The binder, a nanobody, covered a patch of a class IV adenylate cyclase from Thermoprotei where a helix, several strands and their adjoining loops bring hydrophobic and charged side chains together. All structures and outcomes described here are structural-model predictions, plausible but unverified.

Target sequence: MKEREIKFRLVGKESYMKLKEWLSKECSLKSEVLEIDDYFQHPCRDFGLTDEALRLRRDERKDQVKIYLTYKGPRETSYMKVREEINIELASSKWHDEMMKILLEKLGFKHIATIEKQRIEYDCKSYTASLDIVKDLGLFVEFELKPEANPSELFGDIEKILDQNVELELVEQTYLELLLSGIRN

Starting binder: QVQLQESGGGLVQAGGSLRLSCTASGRTDSIYEMGWFRQAPGKEREFVATVILSVDTTDYADSVKGRFTISRDNAKNTVYLQMNSLKPEDTAVYYCAASSEWVTNDPDEFDYWGQGTQVTVSS

The two are predicted to dock like this:
């Protein structure tokens, strides 16, 4: 399954609040989650060079915790980010995310970064929208097309959002890349 | 639960400066946003300044931009409001507020409130 998404930085709290209001009116609220993403480097393959990622995600919701192990393949160039994604939900019983970290370390993977975000997810018919406050990085929105969906509704909605004076800046980097570019110094 | 304690209010002449502080205690690890609101006699409580804690993004009411600065310490349990170039119209009770569920400028959506501290600016 290929992920098709586009990411924007929201310029200022005002744009975040305007977009949240628009999404609340035009879409269905799916969830509010605290996401803690741990990224791991392969012991023999340099994921920075191959453009791959391995992520252990802990999603903390009001009444449950969900844990995912995700592989993302190299990005394909297109009008949106396109990359292979393999996403596996793990059992969410106590300690399973910690046991997965230990397993990966025993296999030689190295933890390289943690990204923490507060995420509001919206179902918008042909796409999902994720409104993010990403610790130390800023305010963002990600739009992900549903499988086989035509992108025309999404791009039309982006035009409507811009007409509400929401300031969006296209971001081609992943959150991991944004974090690591700040760490390099 | 979260408790907020303000300090630093008082009487100051127009053109002067004052610094308010607000210390949060209790279960502070779930707080998204902290800020300052104010209420003058006979008026509704109005937004002054906020900071989104995880990203340090600040926002200000137009009436205080350039004069007031919200900041916080490294422990992130205390926020400050530095008020410079004070005017008589800044006279109000200033309230510290915190939100655990929403990022907003609407006082009705903030979950926790301090007792308030009086700021009086004489002409």
């Amino acid at each position: 399954m290929k992920e098709r998404e586009i990411k924007f930085r929201l310029v200022g709290k005002e744009s975040y609040m305007k977009l949240k209001e628009w999404l609340s009116k035009e879409c269905s609220l799916k969830s509010e989650v605290l996401e803690i993403d741990d990224y791991f480097q392969h012991p023999c393959r340099d994921f920075g060079l191959t453009d791959e990622a391995l992520r252990l995600r802990r999603d903390e919701r009001k009444d449950q915790v969900k844990i995912y192990l995700t592989y993302k393949g190299p990005r394909e160039t297109s009008y949106m980010k396109v990359r292979e994604e393999i996403n596996i939900e793990l059992a969410s019983s106590k300690w399973h995310d910690e046991m997965m970290k230990i397993l990966l370390e025993k296999l030689g993977f190295k933890h390289i970064a943690t990204i923490e975000k507060q995420r509001i997810e919206y179902d918008c018919k042909s796409y999902t929208a994720s409104l993010d406050i990403v610790k130390d990085l800023g305010l963002f929105v990600e739009f992900e097309l549903k499988p086989e969906a035509n992108p025309s509704e999404l791009f039309g909605d982006i035009e409507k959002i811009l007409d509400q004076n929401v300031e969006l800046e296209l971001v081609e980097q992943t959150y991991l890349e944004l974090l690591l570019s700040g760490i390099r110094n | 639960q979260v408790q907020l304690q303000e300090s630093g209010g008082g009487l100051v002449q127009a053109g002067g400066s004052l610094r308010l502080s607000c210390t949060a205690s209790g279960r502070t690890d779930s707080i998204y946003e902290m800020g300052w609101f104010r209420q003058a006699p006979g008026k509704e409580r109005e937004f002054v300044a906020t900071v989104i804690l995880s990203v340090d993004t600040t926002d200000y009411a137009d009436s205080v931009k350039g004069r007031f600065t919200i900041s916080r310490d490294n422990a992130k349990n205390t926020v400050y409001l530095q008020m410079n170039s004070l005017k008589p119209e800044d006279t109000a009770v200033y309230y510290c507020a915190a939100s655990s569920e929403w990022v907003t400028n609407d006082p009705d959506e903030f979950d926790y409130w301090g007792q308030g501290t009086q700021v009086t600016v004489s002409s």

Residues were numbered sequentially along each chain, not by an antibody scheme. Every mutation was in the binder, and each mutant was made from and compared with the incumbent, the best design so far.

## Mutant 1

When Val55 to Leu and Asp59 to Asn were introduced, the predicted complex was far weaker. In the binder's CDR2, Val55 had rested against target Ile133 and Gly138, and Asp59 against target Lys13. The mutant could not be placed reliably, perhaps because the longer leucine crowded its site. The starting design stayed.

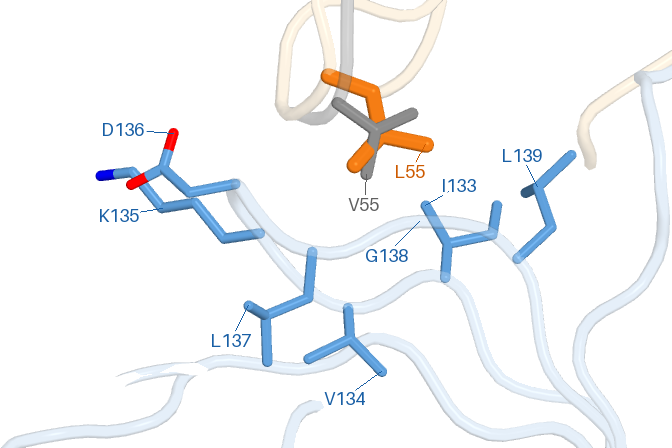
Val55 to Leu beside target Ile133, Gly138 and Leu139, with the old side chain gray, the new one orange and target residues blue. The close-ups each come from a single predicted structure, whose polar contacts are dashed; some don't hold up in repeat predictions, and the text doesn't count them.

## Mutant 2

Mutations Thr57 to Val and Glu101 to Ala; predicted affinity: up. Thr57 had only grazed target Lys13 and Leu139, whereas valine settled against both and target Gly12. Replacing a hydroxyl with a methyl plausibly suited this nonpolar spot. Position 101 in CDR3 made no lasting contact either way, but neighboring Trp102 gained target Arg119 and Ile120, and Val103 gained target Met17. Either mutation could have contributed, and both were carried forward.

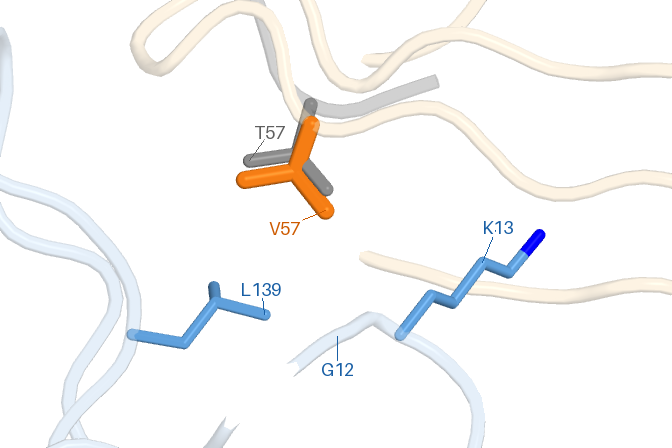
Thr57 to Val with target Gly12, Lys13 and Leu139.

## Mutant 3

Next came Glu33 to Asp and Ile52 to His, and predicted affinity was sharply lowered. The shorter acid in CDR1 kept the salt bridge to target Lys13. Histidine gave up isoleucine's contact with target Leu139 and merely brushed target Ile133, suggesting that a polar ring fitted poorly. Binder Ser54 also left target Lys135, and binder Asn105 lost its hydrogen bond to target Lys13.

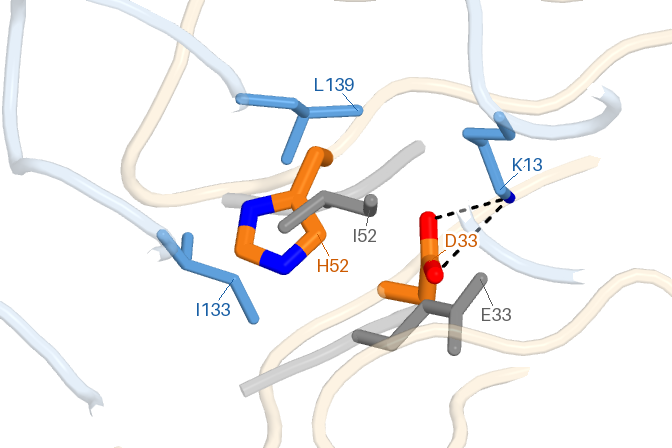
Ile52 to His and Glu33 to Asp with target Lys13, Ile133 and Leu139.

## Mutant 4

With Ile31 to Val and Asp59 to Ser, the binder was predicted to hold the target more tightly. Position 31 had no persistent contact before or after, and serine lay against target Lys13 as aspartate had. Binder Asn105 traded its hydrogen bond to that lysine for contact with target Met17. These shifts did not clearly explain the gain. The mutant became the incumbent.

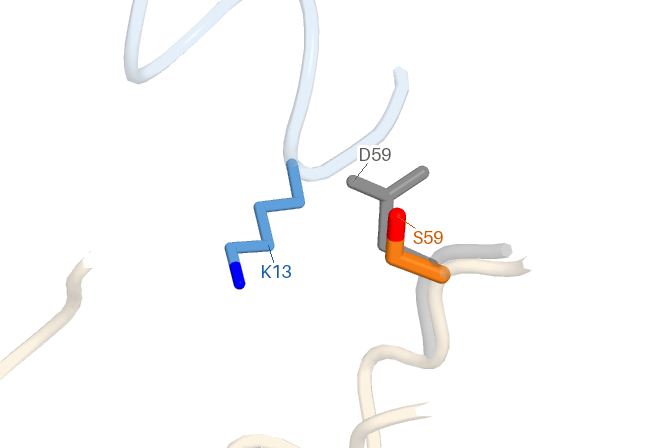
Asp59 to Ser with target Lys13.

## Mutant 5

Upon mutating Glu33 to Ile and Ser54 to Gly, the modelled complex formed far less readily, and no dependable binding arrangement emerged. Isoleucine could not replace the salt bridge to target Lys13. Ser54 had leaned on target Lys135 and made a backbone-to-backbone hydrogen bond with target Asp136; glycine may have loosened that stretch of loop.

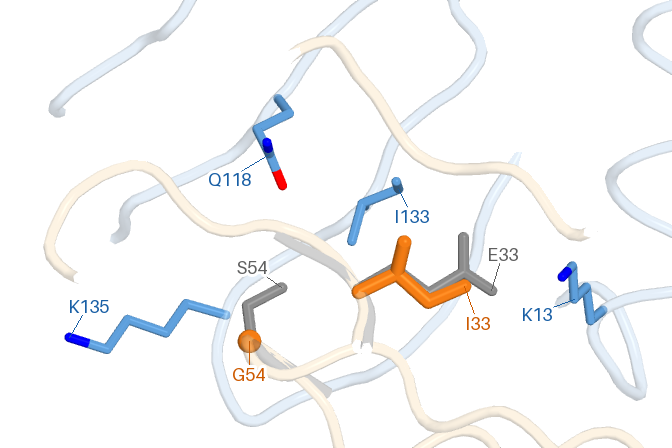
Ser54 to Gly and Glu33 to Ile, overlaid on the incumbent's pose, with target Lys13 and Lys135.

## Mutant 6

The mutant combining Val55 to His and Val57 to Phe had much weaker predicted binding than the incumbent. One valine had met target Ile133 and Gly138, the other target Gly12, Lys13 and Leu139. With two rings in their place, the binder's position became uncertain. Both sites lay against target glycines, so the nearby backbone may have left little room.

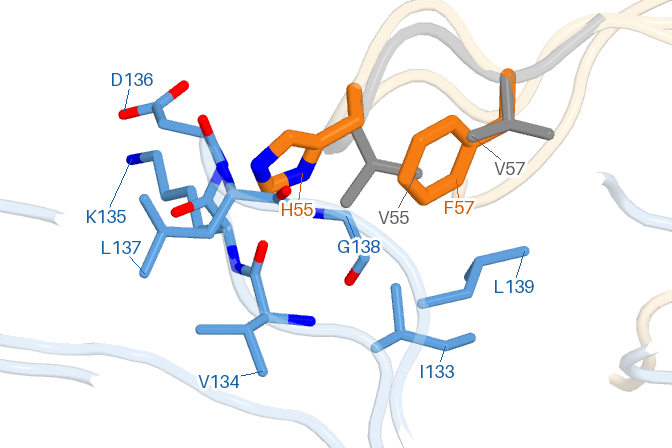
Val55 to His and Val57 to Phe, overlaid on the incumbent's pose, with target Ile133, Gly138 and Leu139.

## Mutant 7

When Val55 to Ala and Val103 to Ile were introduced, the computed complex was much weaker. Alanine still touched target Gly138 but no longer reached target Ile133. Isoleucine kept target Lys13, Tyr16 and Ile133 but lost Met17. Binder Val57 also slipped off target Gly12. Poorer hydrophobic fit probably outweighed the restored hydrogen bond from binder Asn105 to target Lys13.

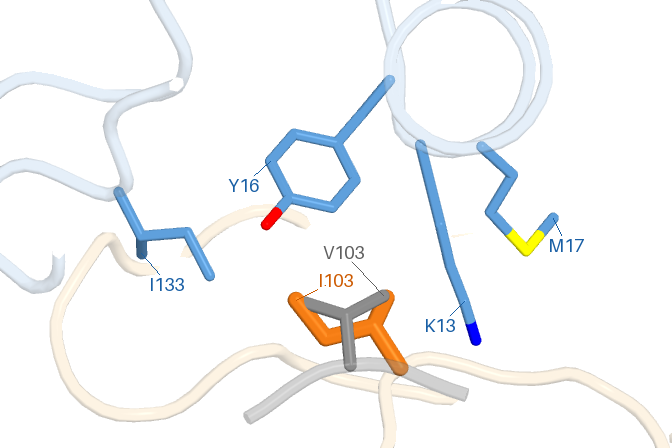
Val103 to Ile with target Lys13, Tyr16, Met17 and Ile133.

## Mutant 8

Mutations Glu33 to Tyr and Val55 to Leu; predicted affinity: steeply down. No credible placement was found. Tyrosine removed the charge that paired with target Lys13, while leucine again added bulk where valine had met target Ile133 and Gly138. Either could have been responsible.

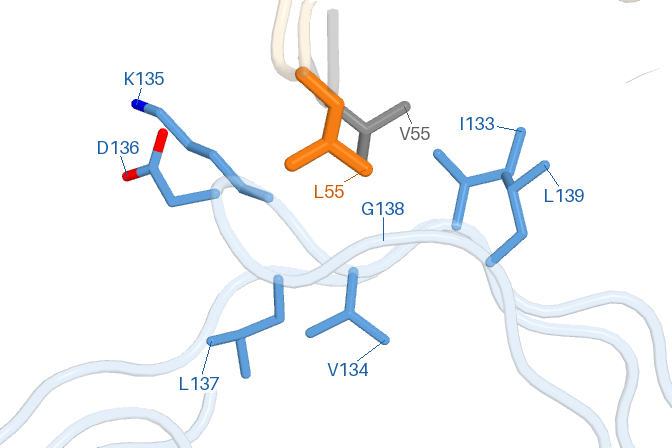
Val55 to Leu, overlaid on the incumbent's pose, with target Ile133, Gly138 and Leu139.

## Mutant 9

For Tyr32 to His with Ser59 to Asn, expected affinity was greatly lowered. Tyrosine in CDR1 had lain against target Gln118, which the smaller histidine scarcely reached, a possible cause of the drop. Asparagine stayed against target Lys13, and binder Asn105 regained its hydrogen bond to that lysine, evidently without compensating.

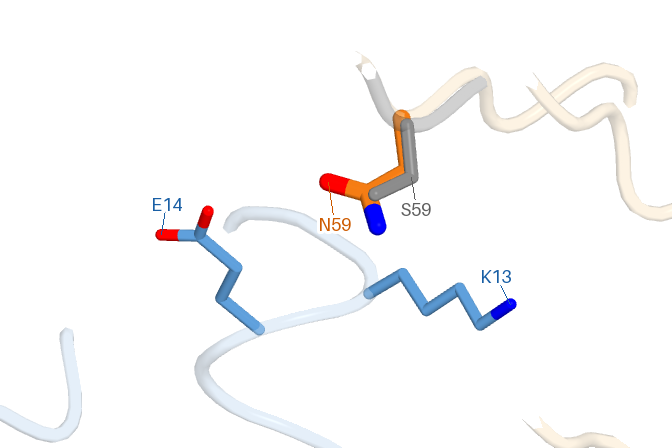
Ser59 to Asn with target Lys13 and Glu14.

## Mutant 10

With Ser59 to Pro and Thr104 to Val, the binder was predicted to hold the target far more loosely, and its placement was unreliable. Both original residues had engaged target Lys13, Thr104 through a backbone hydrogen bond. Valine could in principle keep that bond, so a change in local shape, perhaps from the rigid proline, was one possible explanation.

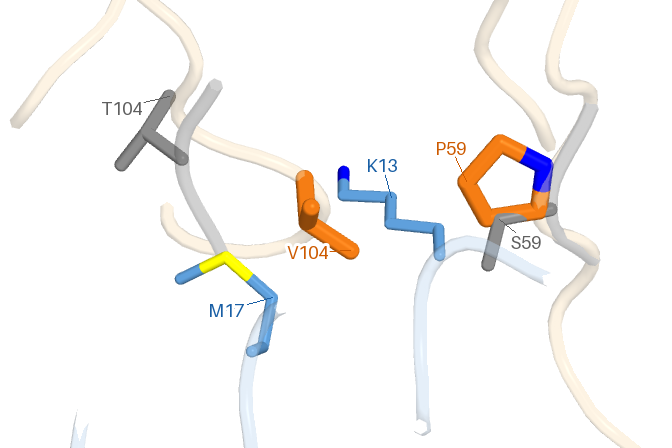
Thr104 to Val and Ser59 to Pro, overlaid on the incumbent's pose, with target Lys13 and Met17.

## Mutant 11

Upon mutating Tyr32 to Phe and Ser54 to Glu, the complex was expected to form much less readily. Phenylalanine still lay on target Gln118. Glutamate kept the contact with target Lys135, without forming a salt bridge, and the backbone bond to target Asp136. Only the contact between binder Trp102 and target Arg119 disappeared, which hardly explained so large a drop.

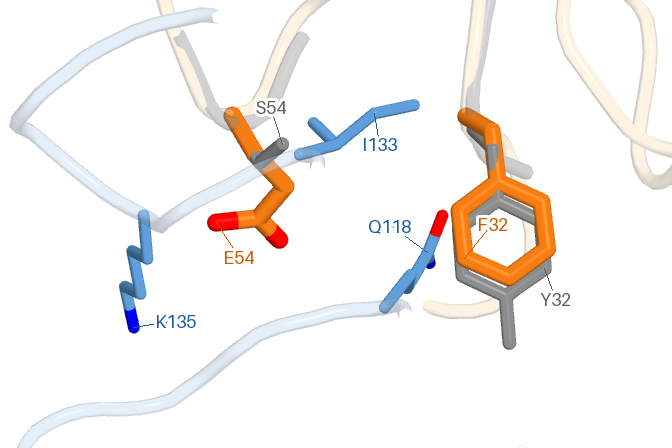
Ser54 to Glu and Tyr32 to Phe with target Gln118, Ile133 and Lys135.

## Mutant 12

The mutant carrying Tyr32 to Ser and Val55 to Glu had far weaker computed binding than the incumbent, with no well-defined pose. Serine removed the ring that had covered target Gln118. Glutamate put a charge where valine had met target Ile133 and Gly138, likely a costly place to bury one.

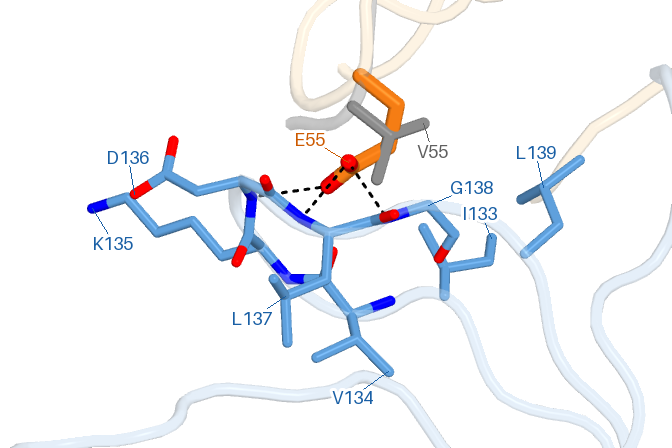
Val55 to Glu with target Ile133, Asp136 and Gly138.

## Mutant 13

When Ser30 to Lys and Pro107 to Glu were introduced, the predicted complex was tighter. Neither position, in CDR1 and CDR3 respectively, touched the target consistently before or after, so contacts did not explain the gain. Altered loop shape or longer-range electrostatics were possibilities. Both mutations passed into the new incumbent.

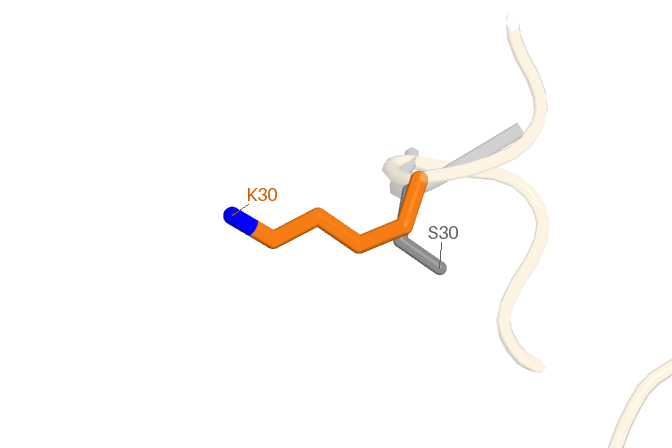
Ser30 to Lys, with no target residue near enough to draw.

## Mutant 14

Mutations Glu33 to Thr and Ser59 to Asp; predicted affinity: far down. Threonine lost the salt bridge to target Lys13, while aspartate touched that lysine without replacing the bridge. Binder Ile52, Val57 and Val103 lost target Leu139, Gly12 and Ile133, respectively. Earlier incumbents had carried Asp59, making the missing glutamate the likelier cause.

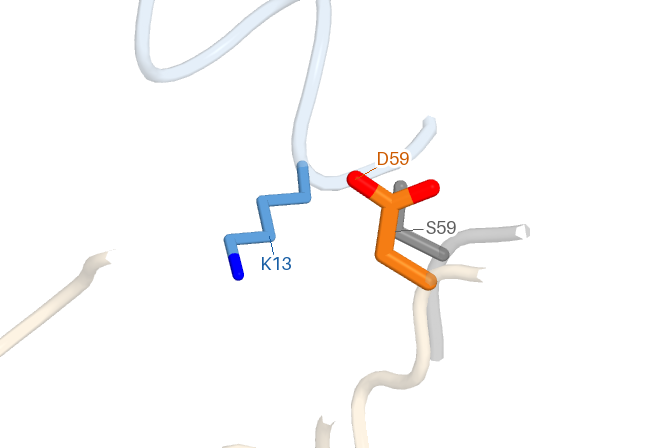
Ser59 to Asp with target Lys13.

## Mutant 15

Then came Ile52 to Val and Ser59 to Lys, and modelled affinity was greatly lowered. The shorter valine lost isoleucine's contacts with target Lys13 and Leu139. Lysine stayed against target Lys13 and added a salt bridge to target Glu14, which apparently could not offset the lost packing or the crowding of like charges.

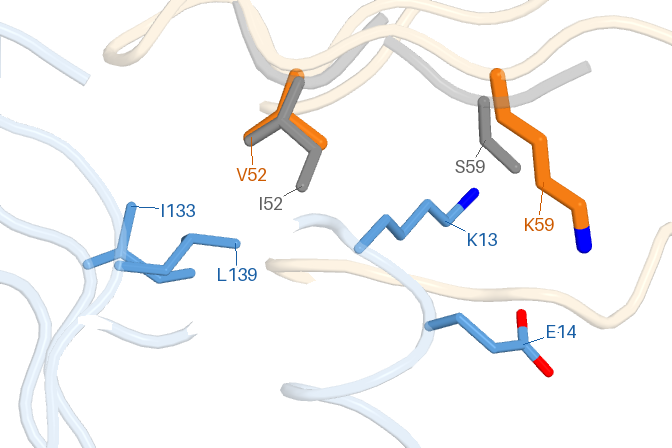
Ser59 to Lys and Ile52 to Val with target Lys13, Glu14, Ile133 and Leu139.

## What the predictions favored

Mutant 13 was the best design, with a confidently modelled interface and far stronger predicted binding than the start. It carried Ser30 to Lys, Ile31 to Val, Thr57 to Val, Asp59 to Ser, Glu101 to Ala and Pro107 to Glu.

Final binder: QVQLQESGGGLVQAGGSLRLSCTASGRTDKVYEMGWFRQAPGKEREFVATVILSVDVTSYADSVKGRFTISRDNAKNTVYLQMNSLKPEDTAVYYCAASSAWVTNDEDEFDYWGQGTQVTVSS

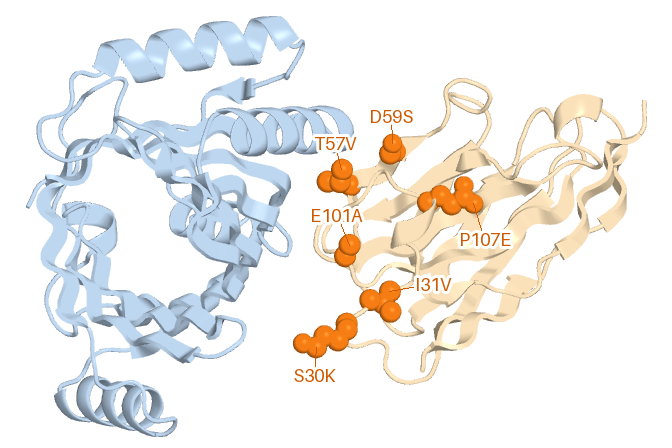
The final complex, with the target pale blue, the binder pale orange and side chains differing from the start as orange spheres.

Because mutations came in pairs, individual preferences remained inferences. The predictions favored surrounding target Lys13 with a salt bridge from binder Glu33, hydrogen bonds from Thr50 and the Thr104 backbone, and a small serine at 59.

They also favored closely fitted aliphatic side chains: binder Ile52 and Val57 on target Leu139, Val55 on target Ile133 and Gly138, and Val103 on target Tyr16, Met17 and Ile133. Binder Trp102, never varied, spread its ring over target Glu32, Val33 and Gln118 through Ile120. Binder Tyr32 covered target Gln118, and Ser54 held the target's Lys135–Asp136 loop.

The changes to avoid, on these predictions, were replacing binder Glu33 or Tyr32, shrinking Ile52 or making it polar, and making Val55 larger, smaller or charged. An added salt bridge or hydrogen bond did not rescue mutants that had lost hydrophobic packing.